Engineer: The target is an NTF2-related export protein from Gamasina, and the site spans a helix, strands and loops.

Target sequence: MSQKDPVATASKAGLEFAKIFYKTLDSKRHMLGNIYQDDAQLLWNGNQYSGKEAIHKFYTSLPHSETTLVSVDAQPITAQFQEGKPTALITCTGNIRLKGLQSAGFTENFVVLSEGTSWKVLRGNFRFHEPAP

Starting nanobody, numbered sequentially along the chain: QVQLQESGGGLVQAGGSLRLSCAASGSLSRYDIMTWYRQAPGKQREWVATMAGDGNKNYASSVEGRFTLSRDNAKNTVYLQMNSLKPEDTAVYYCNLIRGPGQYWGQGTQVTVSS

Analyst: All structures and binding effects here are computational predictions, not experimental measurements. The starting nanobody, our current lead, has no reliable placement on the target.

Engineer: Is binding diminished with binder mutations Y31D in CDR1 and R99T and P101F in CDR3?

Analyst: Yes, it is predicted to be diminished. Neither design docks convincingly, so contacts cannot explain why. The start remains the current lead.

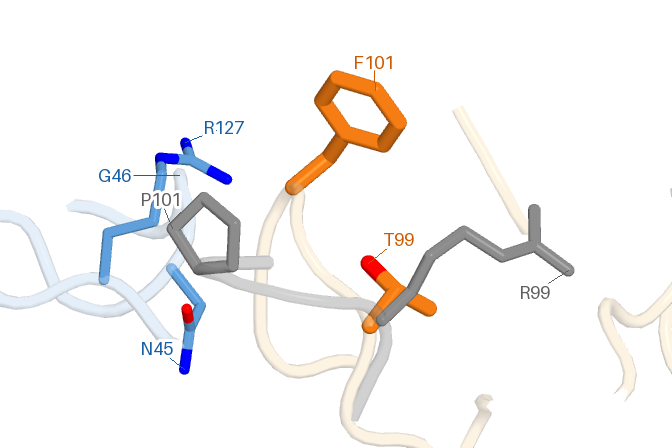
P101F and R99T near target N45, G46 and R127, with the old binder overlaid on the new pose (old side chains gray, new orange, target blue). Dashes in these pictures mark polar contacts in a single prediction; some don't hold up in repeat predictions, and the text doesn't count them.

Engineer: Assume N58H is introduced in CDR2. Is binding predicted to drop?

Analyst: Yes, it is predicted to drop, again with no dependable pose to interpret. Asparagine stays.

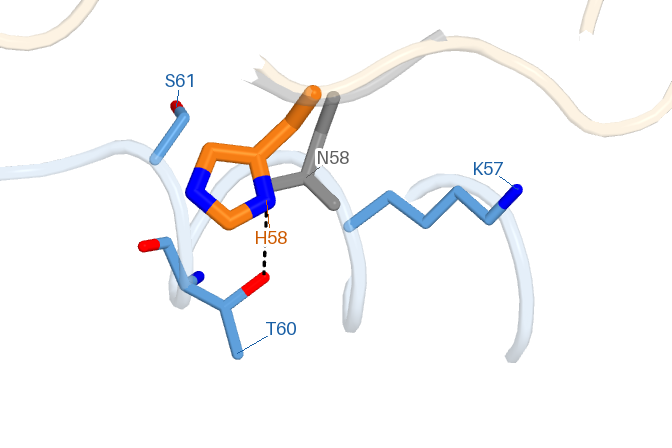
N58H near target K57, T60 and S61.

Engineer: Does G102Y in CDR3 make a stronger binder?

Analyst: Yes, stronger as modelled. A credible pose appears, with the tyrosine against target P131. Aromatic rings pack well on proline, offering a surface that glycine lacks. This becomes the current lead.

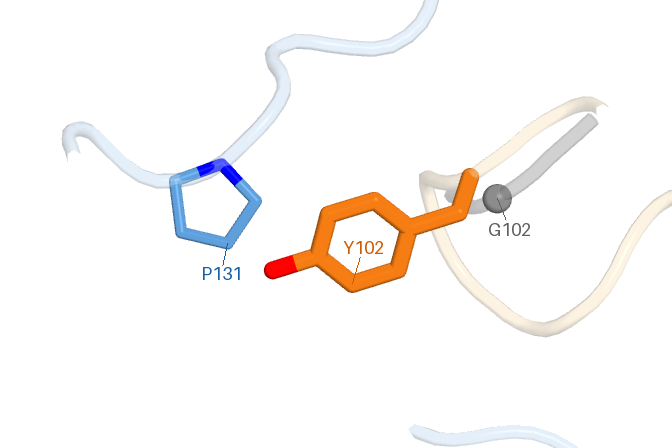
G102Y beside target P131.

Engineer: Is binding gained or reduced with Y102R?

Analyst: Reduced, in the prediction. The pose turns uncertain, probably because flexible, charged arginine poorly replaces the ring on target P131. Tyrosine stays.

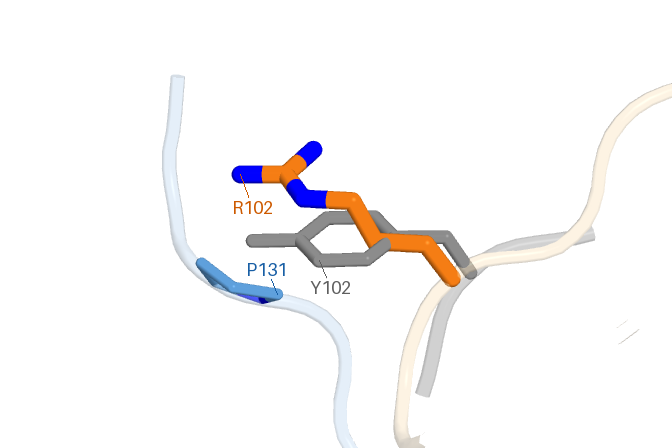
Y102R beside target P131.

Engineer: I98Q in CDR3: keep or toss?

Analyst: Either; predicted binding is about the same. Both side chains rest on target W44, and glutamine adds a hydrogen bond to N45. Lost hydrogen bonds to target Q48 and T60 and lost packing on P63 may offset that. The current lead retains isoleucine.

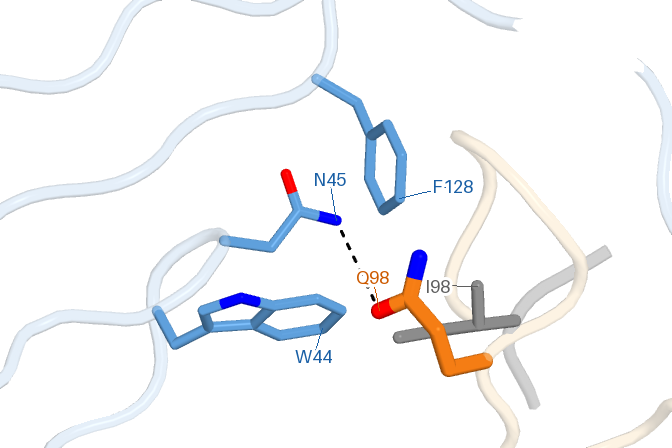
I98Q near target W44, N45 and F128.

Engineer: Is binding diminished with I33A in CDR1?

Analyst: Yes, predicted binding is greatly diminished. Isoleucine nestles against target L62, P63 and L101. Alanine is probably too short to cover this hydrophobic patch, and no reliable pose remains. Isoleucine stays.

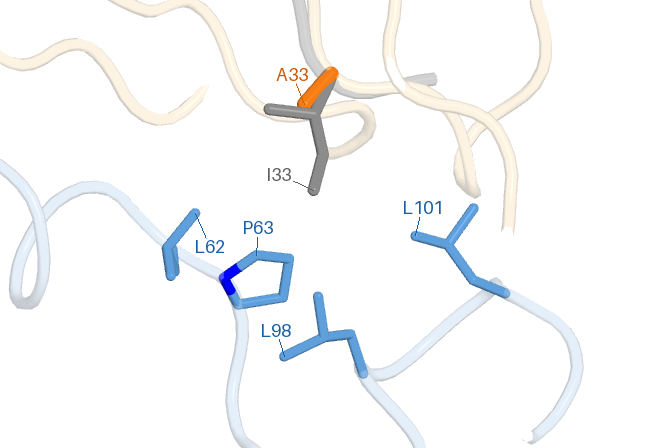
I33A overlaid on the earlier pose, near target L62, P63, L98 and L101.

Engineer: Assume Y31N, Y59D and R99L go in, one per CDR. Is binding predicted to drop?

Analyst: No, it's predicted to rise, giving a new current lead. Binder N31 preserves tyrosine's packing on target G100 and adds a hydrogen bond to its backbone. Where binder Y59 only grazes target K57, D59 forms a salt bridge and a backbone hydrogen bond. Binder L99 gives up arginine's faint contact with target L101. The polar contacts plausibly help, but no mutation is isolated.

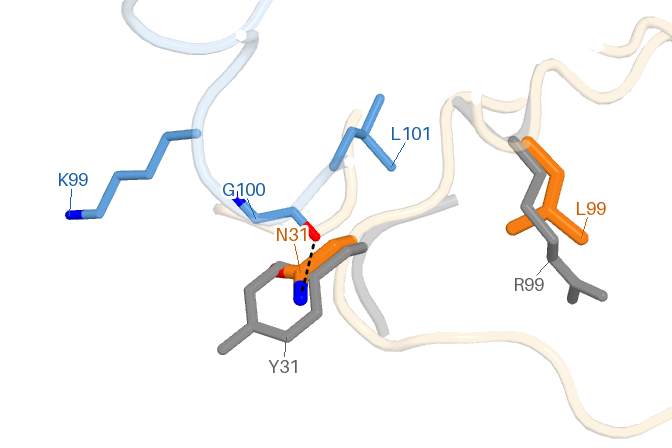
Y31N and R99L near target K99, G100 and L101.

Engineer: Do T50V and N56L in CDR2, with P101N in CDR3, make a stronger binder?

Analyst: No, a far weaker one is predicted, with no settled pose. In the current lead, which stands, binder T50 and N56 touch target S61, and binder P101 lies against target A104 and P131. Binder N56 also hydrogen-bonds to the backbone of target L62, which a leucine side chain cannot do. Any of the mutations could be responsible.

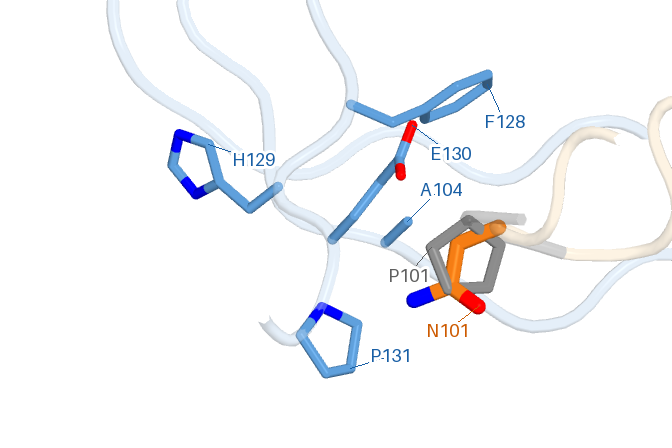
P101N overlaid on the earlier pose, near target A104, F128 and P131.

Engineer: Is binding gained or reduced with T50Y alone?

Analyst: Sharply reduced, as computed. Compact threonine fits against target S61, where tyrosine probably finds too little room, and the placement becomes unreliable. Threonine stays.

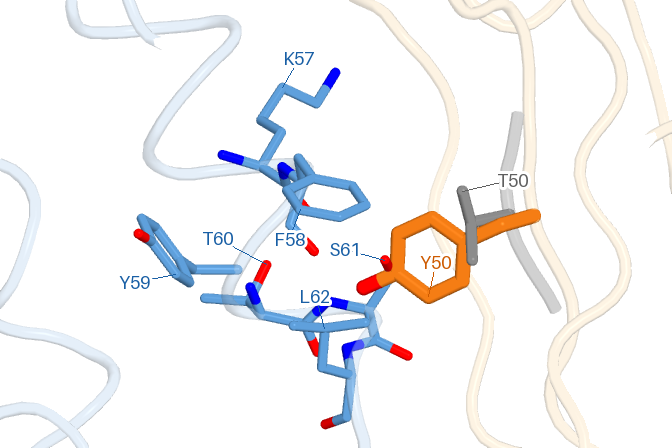
T50Y overlaid on the earlier pose, near target K57, F58 and S61.

Engineer: A52L in CDR2: keep or toss?

Analyst: Toss; predicted binding worsens greatly. Alanine's methyl group sits against target P63. With leucine there is no convincing pose, suggesting another tight fit.

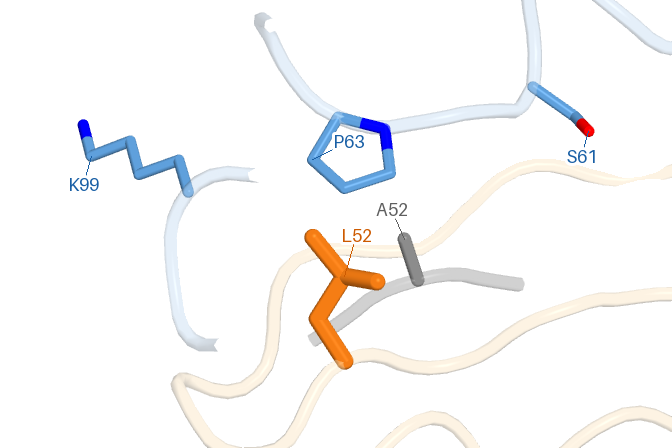
A52L near target S61, P63 and K99.

Engineer: Is binding diminished with P101G in CDR3?

Analyst: Yes, severely, in the prediction. Glycine removes the ring that meets target A104 and P131 and may also loosen the loop. Docking becomes uncertain, and proline stays.

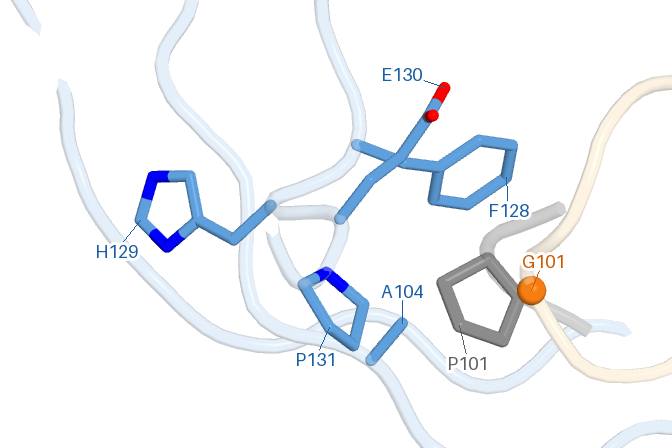
P101G overlaid on the earlier pose, near target A104, F128 and P131.

Engineer: Assume I98Q is introduced again, now on the current lead. Is binding predicted to drop?

Analyst: No, it's predicted to rise, and the mutation carries forward. Here isoleucine only brushes target N45 and F128, while glutamine packs against both and W44. Elsewhere, binder N31 takes over from I33 on target L101. A mutation that is neutral in one design thus helps in another, perhaps because the intervening changes shift how CDR3 sits.

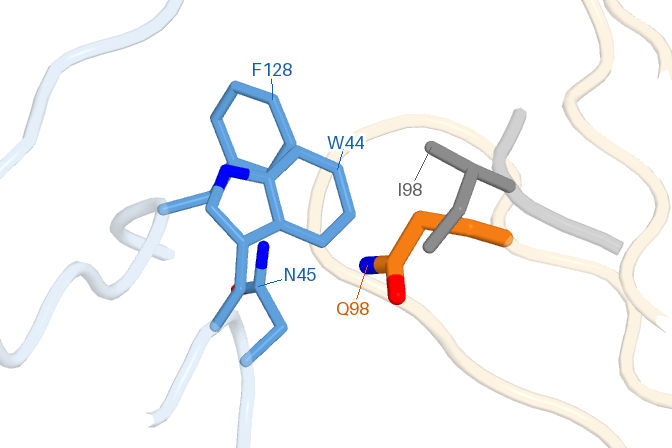
I98Q beside target W44, N45 and F128.

Engineer: Do R30S, D59L and G100A, in CDR1, CDR2 and CDR3 respectively, make a stronger binder?

Analyst: Yes, stronger as modelled, so this becomes the current lead. Binder S30 hydrogen-bonds to the backbone of target G100, where arginine has no lasting contact. Binder A100 rests on target L101 and F128, whereas glycine merely skims F128. Binder L59 loses the salt bridge to target K57 but keeps the backbone hydrogen bond. That bridge appears dispensable here, though credit for the gain cannot be divided.

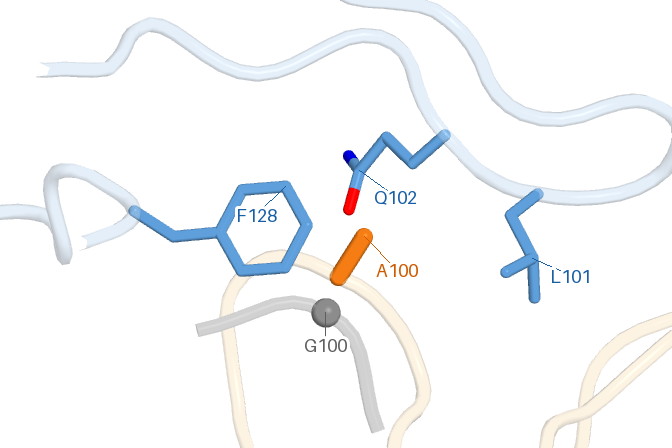
G100A near target L101, Q102 and F128.

Engineer: Is binding gained or reduced with N58Y in CDR2?

Analyst: Greatly reduced, by prediction. Asparagine hydrogen-bonds to target T60 and the backbone of K57. Tyrosine instead bonds to the backbone of target T60 and leans on T60 and S61. Meanwhile, CDR1 loses hydrogen bonds to target K99 and G100 and packing on L62, so the larger ring may displace the binder. Asparagine stays.

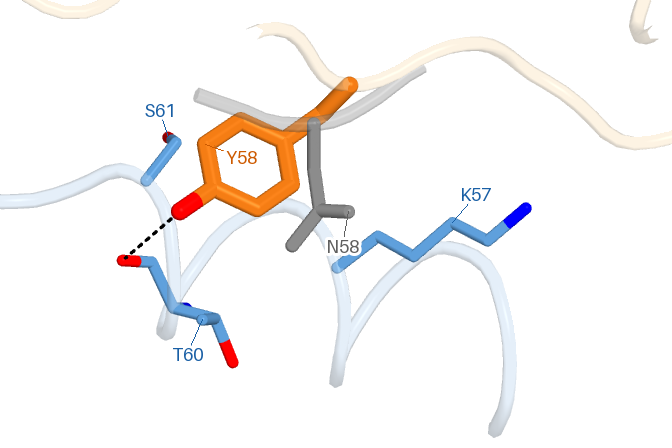
N58Y near target K57, T60 and S61.

Engineer: S30E and D32N in CDR1, with Y102F in CDR3: keep or toss?

Analyst: Either; computed binding is about level, so the current lead stands. Binder E30 still bonds to target G100, backbone to backbone, and binder residue 32 hardly reaches target L101 in either form. Phenylalanine covers target E130 and P131 as tyrosine does, suggesting that the ring matters more than the hydroxyl.

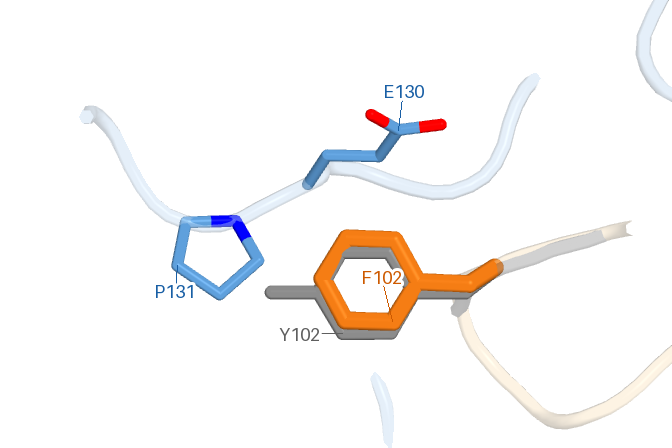
Y102F beside target E130 and P131.

Engineer: Is binding diminished with N31F in CDR1?

Analyst: Yes, it is predicted to be diminished. Phenylalanine lies against target K99 and G100, but asparagine's hydrogen bonds to their backbone disappear, as does the one from binder S30. This target loop seems to prefer a polar partner. Asparagine stays.

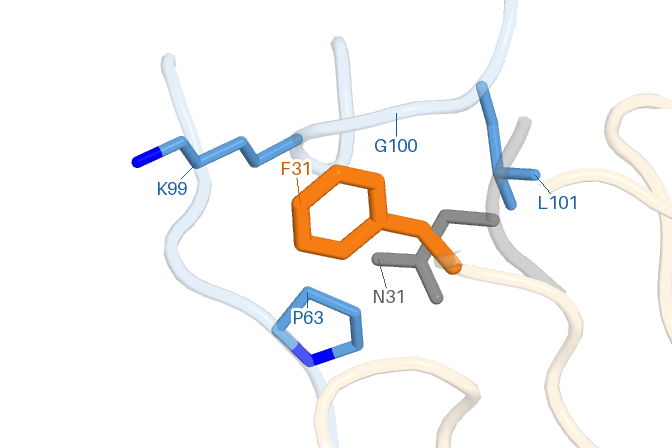
N31F near target K99, G100 and L101.

Engineer: Assume T35E, N56I and N96S go in, one per CDR. Is binding predicted to drop?

Analyst: Yes, a steep drop is predicted, with no trustworthy pose, so none carries forward. Binder T35 has no consistent target contact, and binder N96 only grazes target N47. Binder N56 touches target S61 and bonds to the L62 backbone. Both designs with a hydrophobic residue at binder position 56 fare badly, but their other mutations leave the cause open.

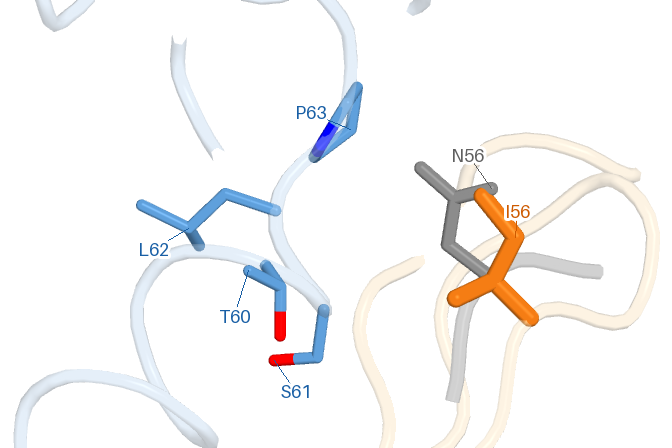
N56I near target T60, S61, L62 and P63.

Engineer: Which design is best overall?

Analyst: The current lead, carrying R30S, Y31N, Y59L, I98Q, R99L, G100A and G102Y. It is predicted to bind far better than the start, with a confidently modelled interface.

Final sequence: QVQLQESGGGLVQAGGSLRLSCAASGSLSSNDIMTWYRQAPGKQREWVATMAGDGNKNLASSVEGRFTLSRDNAKNTVYLQMNSLKPEDTAVYYCNLQLAPYQYWGQGTQVTVSS

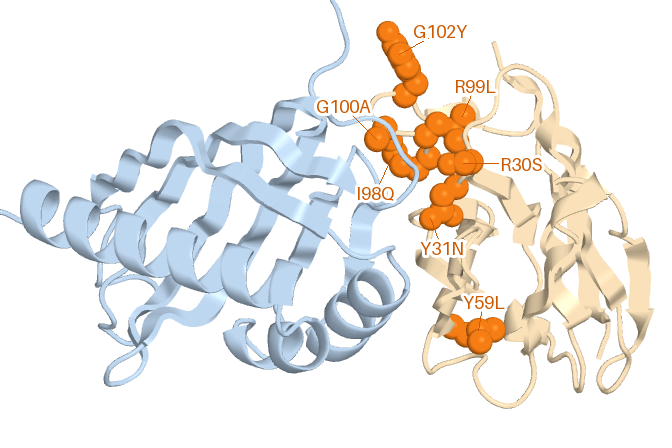
The final complex, with the target pale blue, the binder pale orange and side chains that differ from the start as orange spheres.

Engineer: What does this target want from a binder?

Analyst: In CDR3, the predictions favor an aromatic ring at 102 against target E130 and P131, proline at 101, and, in this background, glutamine at 98 against target W44, N45 and F128. Alanine at binder 100 adds packing, though its own effect is not isolated.

In CDR1, they favor isoleucine at 33 on the hydrophobic patch of target L62, P63 and L101, and hydrogen bonding from binder N31 and its neighbor at 30 to the backbone of the target's K99–G100 loop.

In CDR2, they favor compact T50 and A52 and hydrogen-bonding asparagine at 58, and perhaps at 56, facing target K57 through P63. Unmutated framework residues also contribute contacts, notably binder Y37, W47 and W105 around target N47, Y49 and the helix.

The predictions argue against bulky replacements at binder positions 50, 52 and 58, phenylalanine at 31, arginine at 102, trimming I33 to alanine, and giving up the proline at 101.